User: The target is a DUF1931 family protein from a Candidatus Aenigmatarchaeota archaeon, possibly just one domain. Its site is mostly helical, with nonpolar side chains and several glutamates.

Target: MSISLLACEKIAKKAGIKRISKDALEELKEILEEYAMEIAITAQKIASHAERNTIKEKDIELALEIKGWK

Starting 77-residue minibinder: SKEIIKLAGKFGKKNAKRIIKLFKRIIKDALKDDDDDDDEDKKRKRIRKYLKKLIKFLEYALEDVIKELRKIADDDD

Backbone model:
Amino acid sequence: MSISLLACEKIAKKAGIKRISKDALEELKEILEEYAMEIAITAQKIASHAERNTIKEKDIELALEIKGWK
Amino acid sequence: SKEIIKLAGKFGKKNAKRIIKLFKRIIKDALKDDDDDDDEDKKRKRIRKYLKKLIKFLEYALEDVIKELRKIADDDD
């Protein structure tokens, strides 16, 4: 899963951040992409364990719980 | 400060350390042209203000990531 740098810039503006270096935004982007990949992989494993090929919302919720988001 | 630790911990231990280190760097760079003789209270206020904005950034970013992940689940169902 890829997150655009432009999307990160829009989020920074929404948060009220007026100046942030491109290098800092790129590292934040990478961290967010790693997080998203971990959740997606975990959700896929949950679905596979239930003998499903389709990720359902409950798989995402359980993956988030495992990673401590909930 | 405990708000950032709680939020950063959601990214895993490795990435939590990256986030904390990165936030310190961003704040240091943003306040680089401040007078070193400034009142410590004024410095602390600016640091806290900037940290709140960075926390907001992470909160918004996480909401967007989760929203995109849920779209994948709904589309495949």
């Amino acid at each position: 899963m890829s997150i655009s740098l432009l999307a990160c810039e829009k989020i920074a503006k929404k948060a009220g951040i007026k100046r942030i270096s491109k290098d800092a935004l790129e590292e934040l982007k990478e961290i967010l992409e790693e997080y998203a990949m971990e959740i997606a992989i975990t959700a896929q494993k949950i679905a596979s364990h239930a003998e499903r090929n389709t990720i359902k919302e409950k798989d995402i919720e359980l993956a988030l719980e495992i990673k401590g988001w909930k | 400060s405990k708000e950032i630790i709680k939020l950063a911990g959601k990214f895993g231990k490795k990435n939590a350390k990256r986030i904390i280190k990165l936030f310190k760097r961003i704040i240091k760079d943003a306040l680089k042209d401040d007078d070193d003789d400034d009142d410590e209270d004024k410095k602390r206020k600016r640091i806290r203000k900037y940290l709140k904005k960075l926390i907001k950034f992470l909160e918004y970013a996480l909401e967007d990531v989760i929203k995109e992940l849920r779209k994948i689940a709904d589309d495949d169902d």

How do they meet?

Reply: Mainly through the binder's second and third helices. Every structure and effect on binding described here comes from computation, not experiment. Each trial mutates the parent sequence, meaning the best binder so far.

User: Tell me what p.Asp77Gln does to affinity for the target.

Reply: It leaves predicted affinity about unchanged. The binder's terminal aspartate rests against target Lys56, while glutamine finds no lasting partner, so that contact seems dispensable. The parent sequence stays.

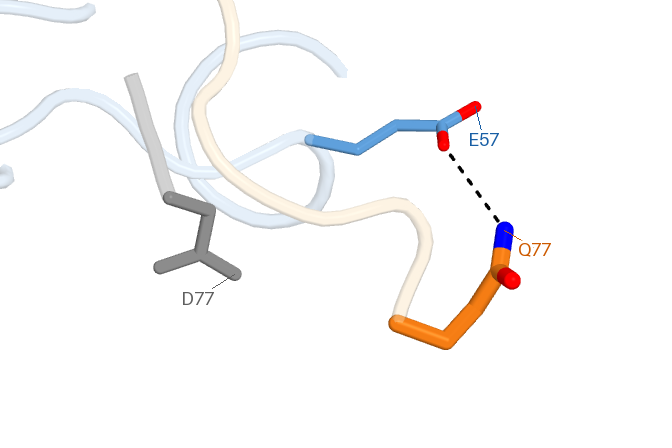
Binder p.Asp77Gln near target Glu57, with the old binder overlaid on the new pose: old side chain gray, new orange, target blue. In every panel, a dashed line is a polar contact in that particular model; some don't hold up in repeat predictions, and the text doesn't count them.

User: Does p.Asp29Glu reduce the binder's affinity?

Reply: Yes, predicted affinity falls sharply. Binder Asp29, in helix 2, has no stable target contact, yet the variant cannot be placed reliably. The contacts don't explain this.

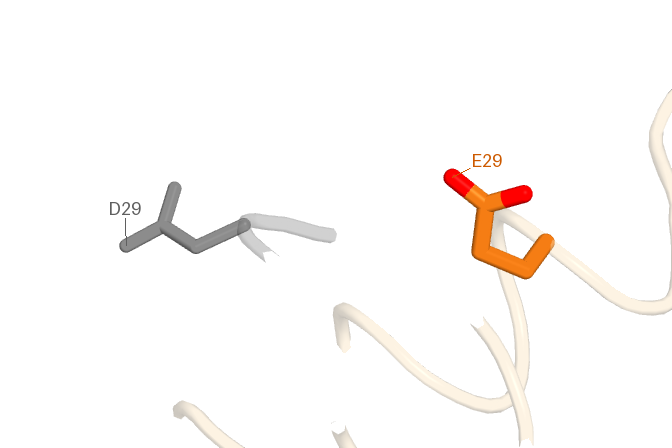
Binder p.Asp29Glu overlaid on the earlier pose, with no target residue close enough to draw.

User: What happens to binding if we go with p.Arg70Lys?

Reply: Nothing much, in the prediction. Either side chain at this helix 3 position forms salt bridges with target Glu57 and Glu61, so lysine apparently supplies the same charge pairing. Arginine stays.

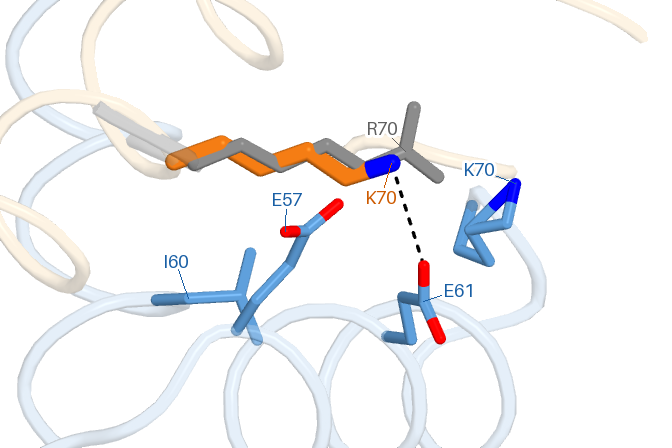
Binder p.Arg70Lys with target Glu57, Ile60, Glu61 and Lys70.

User: Tell me what p.Leu22Gln does to affinity.

Reply: It lowers predicted affinity greatly. Binder Leu22, in helix 2, lies against target Ala24, Glu27 and Leu28, and glutamine yields no dependable pose. A polar amide probably suits this largely nonpolar patch poorly.

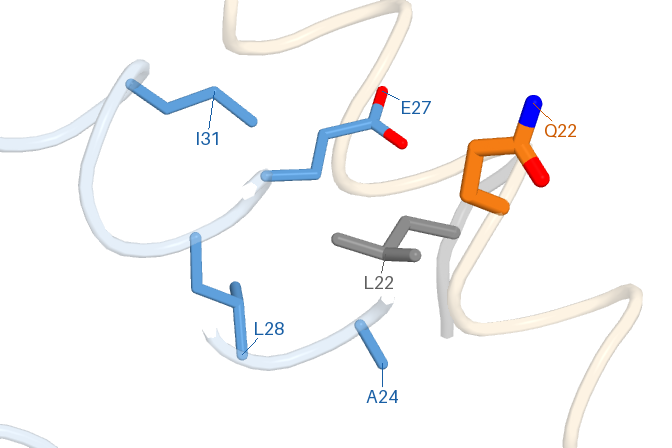
Binder p.Leu22Gln overlaid on the earlier pose, with target Ala24, Glu27 and Leu28.

User: Does combining p.Arg18Asp, p.Ile19Trp, p.Ala61Tyr and p.Leu69Ile reduce affinity?

Reply: Yes, computed affinity drops steeply, and the pose becomes uncertain. Binder Arg18 pairs with target Glu27, Glu30 and Glu34, which would likely repel aspartate. Larger rings may crowd target Ile31 at binder position 19 and target Ile11 and Leu32 at position 61, while isoleucine reshapes a contact with target Ile39. No single mutation can be blamed.

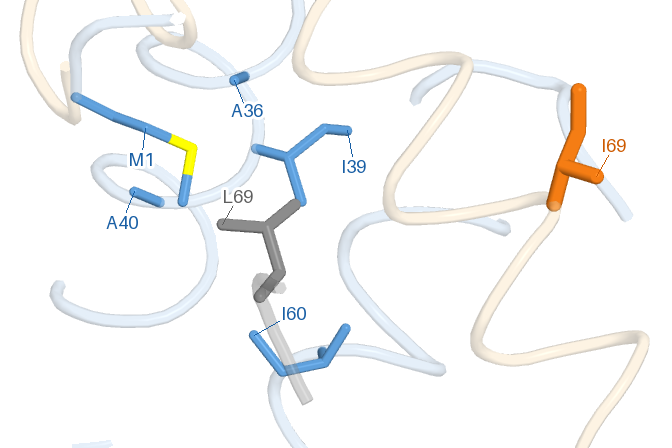
Binder p.Leu69Ile overlaid on the earlier pose, with target Met1, Ile39, Ala40 and Ile60.

User: What happens with p.Ile26Lys?

Reply: Predicted binding gets much weaker. Binder Ile26, in helix 2, touches target Ile20 and Ala24, and lysine leaves no convincing arrangement. Placing a charge against those nonpolar residues is probably costly.

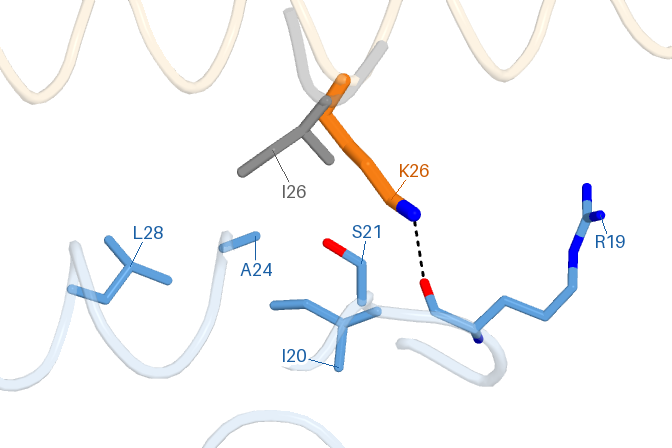
Binder p.Ile26Lys with target Arg19, Ile20, Ala24 and Leu28.

User: Tell me what p.Leu62Gly, p.Asp64Tyr, p.Glu68Leu and p.Asp77Gln do together.

Reply: They raise predicted affinity, and this becomes the parent sequence. In helix 3, acids that only graze the target give way to Tyr64, lying on target Ala7 and Ile11, and Leu68, on target Met1. Binder Gly62 gives up leucine's packing against target Tyr35 and Trp69, and Gln77 has no lasting partner. The added nonpolar coverage plausibly outweighs the losses, though the credit belongs to the set.

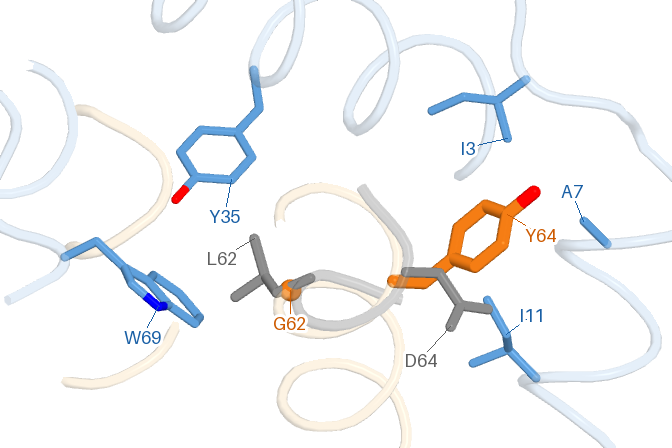
Binder p.Asp64Tyr and p.Leu62Gly with target Ala7, Ile11, Tyr35 and Trp69.

User: Do p.Asn15Tyr, p.Lys43Arg, p.Tyr60Leu and p.Arg70Lys reduce affinity?

Reply: Yes, modelled affinity decreases despite new contacts. Binder Tyr15 hydrogen bonds to target Glu38 and the Glu34 backbone, Leu60 adds target Ile11, and Lys70 adds target Ile60, while position 43 remains unengaged. However, binder Arg18 loses target Glu30, and binder Val65 loses target Tyr35, which may offset those gains.

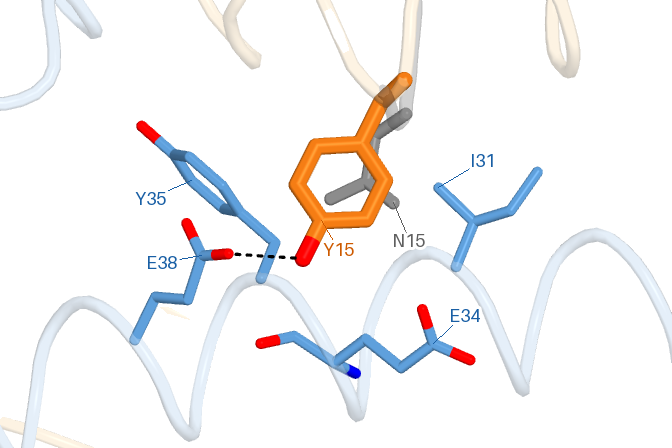
Binder p.Asn15Tyr with target Ile31, Glu34, Tyr35 and Glu38.

User: What happens if we go with p.Phe11Trp, p.Leu22Arg, p.Ile26Trp and p.Ile72Phe?

Reply: Binding is predicted to weaken greatly. Binder position 11, in helix 1, loses target Leu32 and Tyr35, and position 72 loses target Met1. Arginine at 22 trades target Ala24 and Leu28 for salt bridges to Glu27 and Glu30, although binder Trp26 reaches both vacated residues. The new contacts apparently cannot replace the original nonpolar fit.

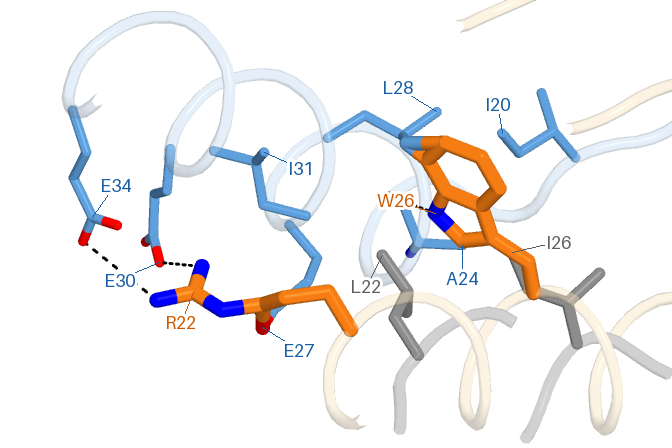
Binder p.Leu22Arg and p.Ile26Trp with target Ala24, Glu27, Leu28 and Glu30.

User: Tell me what p.Arg70Lys alone does to the current parent sequence.

Reply: It raises predicted affinity and is carried forward. Here the arginine bridges target Glu57 and Glu61 but also sits near the target's positive Lys70. Lysine keeps the Glu61 bridge, lies against target Glu57 and Ile60, and avoids that like charge. Relief of a repulsion not seen in the starting design may explain why the same mutation is neutral there.

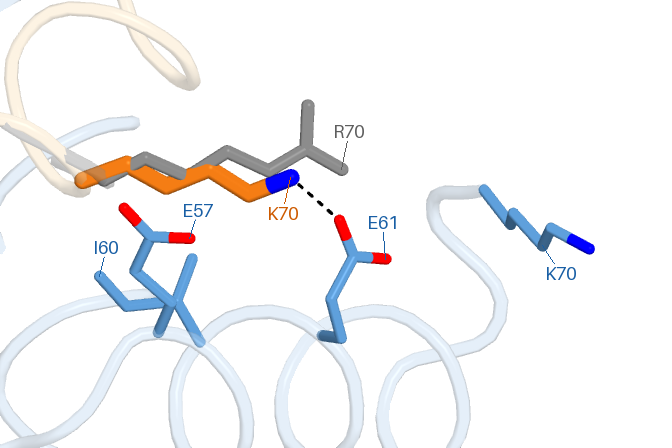
Binder p.Arg70Lys among target Glu57, Ile60, Glu61 and Lys70.

User: Does p.Asn15His reduce affinity?

Reply: Yes, it is expected to decrease. Binder Asn15, in helix 2, touches target Ile31 and Glu34. Histidine keeps both, adding target Tyr35 and a hydrogen bond to Glu38, so the contacts leave the decline unexplained.

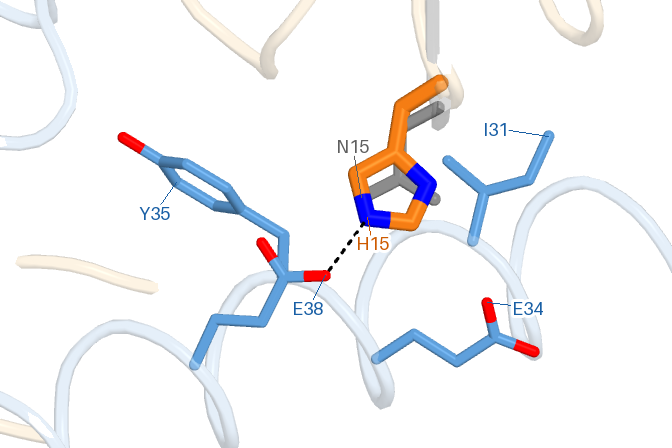
Binder p.Asn15His with target Ile31, Glu34, Tyr35 and Glu38.

User: What happens with p.Arg18Tyr, p.Phe23Val, p.Leu69Ala and p.Ala73Asp?

Reply: Computed binding gets far weaker, with no trustworthy pose. The set removes the charge pairing with target Glu27 and Glu30, trims a ring grazing target Leu28, and shortens the leucine covering target Met1, Ala36 and Ile39. It also puts an acid where alanine meets target Ile55 and Lys56. Any of these could contribute.

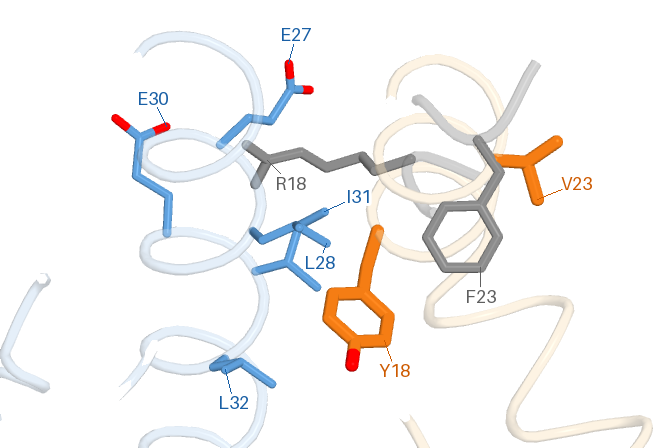
Binder p.Arg18Tyr and p.Phe23Val overlaid on the earlier pose, with target Glu27, Leu28 and Glu30.

User: Tell me what p.Gly12Tyr, p.Arg18Tyr, p.Arg25Glu and p.Asp74Glu do to affinity.

Reply: They lower it sharply in the prediction, leaving the binder's placement unresolved. Both arginines pair with target Glu27, so removing one charge and reversing the other is a plausible cause. The set also replaces a loop glycine near target Trp69 and retains an acid near target Glu57.

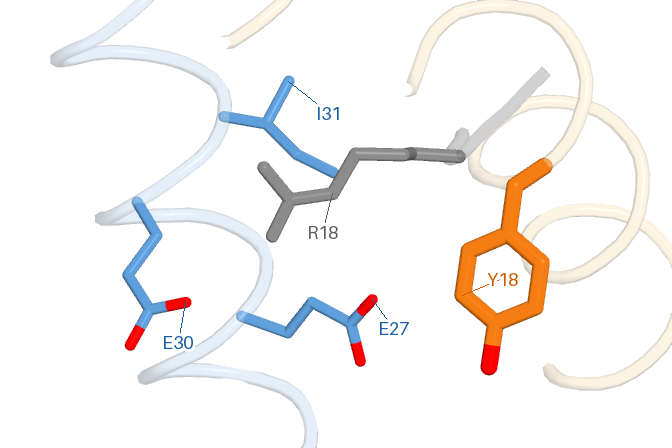
Binder p.Arg18Tyr overlaid on the earlier pose, with target Glu27, Glu30 and Ile31.

User: Do p.Leu22Thr, p.Phe57His, p.Ile66Val and p.Asp74Phe reduce affinity?

Reply: Yes, predicted affinity falls a long way, and no reliable complex emerges. Binder Phe57, in helix 3, nestles among target Ile11, Ala12, Ile17 and Leu28. Making it and binder Leu22 more polar, while shortening the side chain against target Leu64, may outweigh any relief from removing the acid near target Glu57.

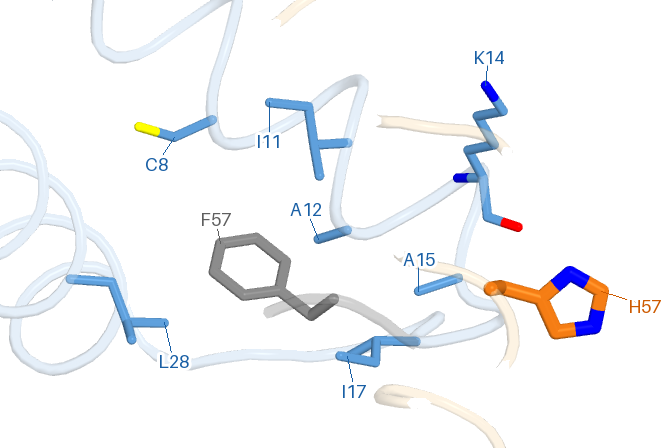
Binder p.Phe57His overlaid on the earlier pose, with target Ile11, Ala12, Ile17 and Leu28.

User: What happens if we go with p.Ser1Asp, p.Asn15Tyr, p.Phe57Leu and p.Tyr60Leu?

Reply: Modelled binding gets much weaker. Both leucines keep the aromatic residues' partners, though perhaps filling the space less well, and position 1 stays unengaged. Binder Tyr15 gains hydrogen bonds, but it and binder Ile19 lose target Ile31, and binder Arg25 loses its salt bridge. The cause isn't isolated.

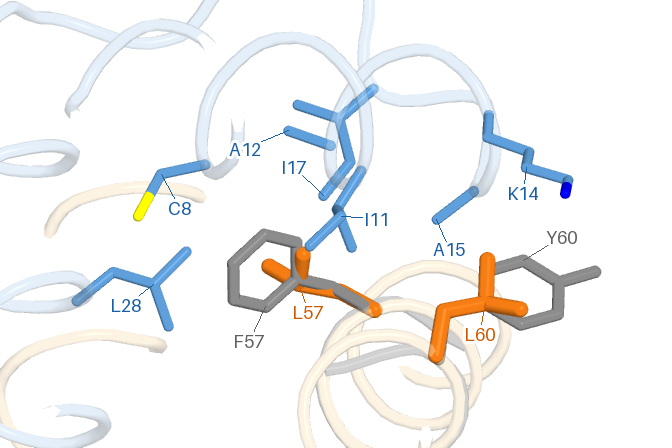
Binder p.Phe57Leu and p.Tyr60Leu with target Ile11, Lys14, Ala15, Ile17 and Leu28.

User: Tell me what p.Arg46Lys does to affinity.

Reply: It leaves predicted affinity essentially level. Neither side chain at this helix 3 position holds onto the target, and the charge is conserved. The parent sequence stays.

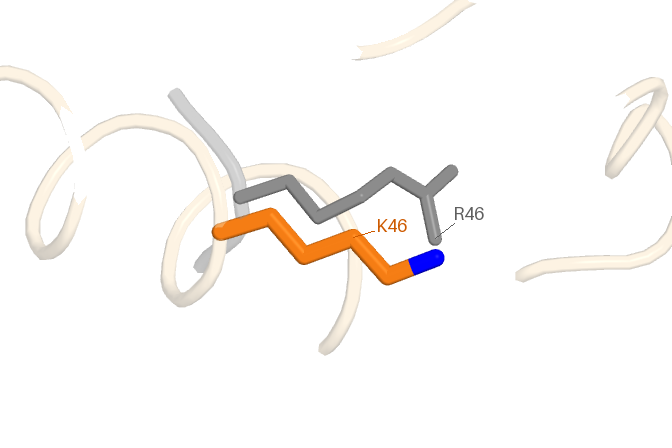
Binder p.Arg46Lys, with no target residue near enough to draw.

User: Does p.Val65Asp reduce affinity?

Reply: Yes, a large decrease is predicted. Binder Val65, in helix 3, fits against target Leu32, Tyr35 and Ala36, whereas aspartate retains only Leu32. A carboxylate there probably sheds water without finding a compensating partner.

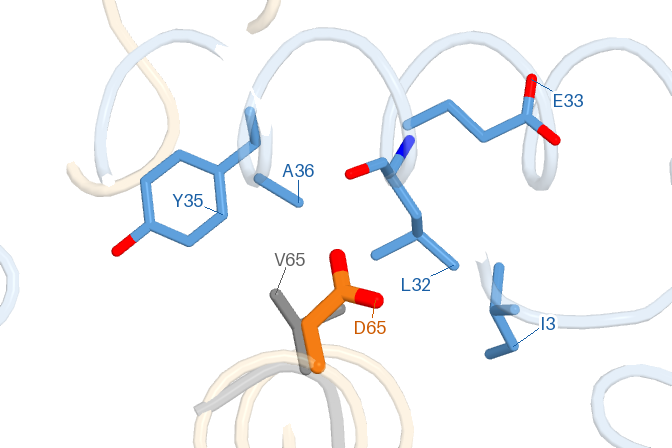
Binder p.Val65Asp with target Leu32, Glu33, Tyr35 and Ala36.

User: What happens to binding with p.Phe57Met?

Reply: It's predicted to stay roughly unchanged. Methionine keeps target Ile11, Ala12 and Leu28, exchanging Ile17 for Ala15. A long, flexible nonpolar chain seems able to stand in for the ring, but the parent sequence keeps phenylalanine.

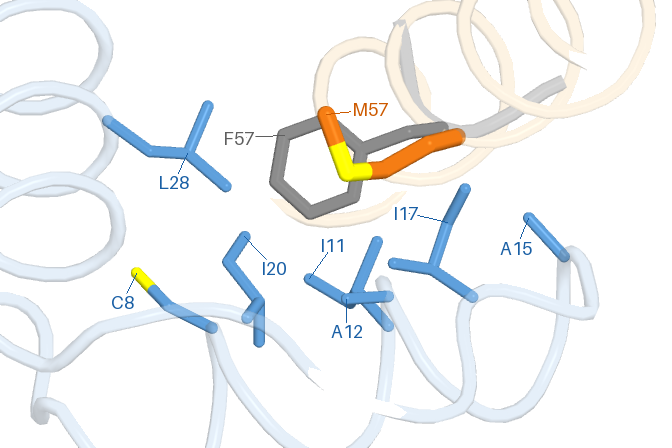
Binder p.Phe57Met with target Ile11, Ala12, Ala15, Ile17 and Leu28.

User: Which design comes out best overall?

Reply: The predictions favor the one carrying p.Leu62Gly, p.Asp64Tyr, p.Glu68Leu, p.Asp77Gln and p.Arg70Lys.

Final sequence: SKEIIKLAGKFGKKNAKRIIKLFKRIIKDALKDDDDDDDEDKKRKRIRKYLKKLIKFLEYAGEYVIKLLKKIADDDQ

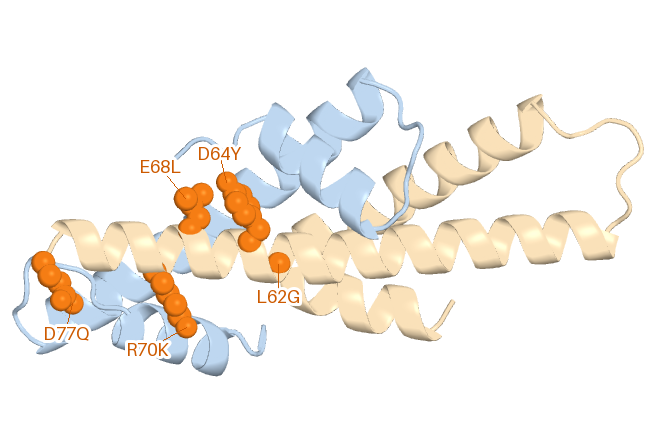
The whole final complex, target pale blue and binder pale orange, with side chains that differ from the start as orange spheres.

User: So what does this target want from a binder?

Reply: The predictions favor a broad nonpolar face. Single mutations give the clearest support for binder Leu22 and Ile26, around target Ala24, and binder Val65, against target Leu32, Tyr35 and Ala36. Binder position 57 accepts phenylalanine or methionine. Binder Tyr64 and Leu68 extend the face toward the target's N-terminus, though their benefit is seen only as part of a set. Evidence for keeping binder Phe11, Ile19 and Leu69 likewise comes from combined mutations.

At the edges, the predictions favor positive charge: binder Arg18 and Arg25 by target Glu27, again judged from combinations, and lysine at binder position 70 by target Glu61, whose advantage depends on the surrounding sequence. They disfavor polar or charged replacements within the nonpolar face, glutamate at binder position 29, and histidine or possibly tyrosine at binder position 15, even when those rings add hydrogen bonds.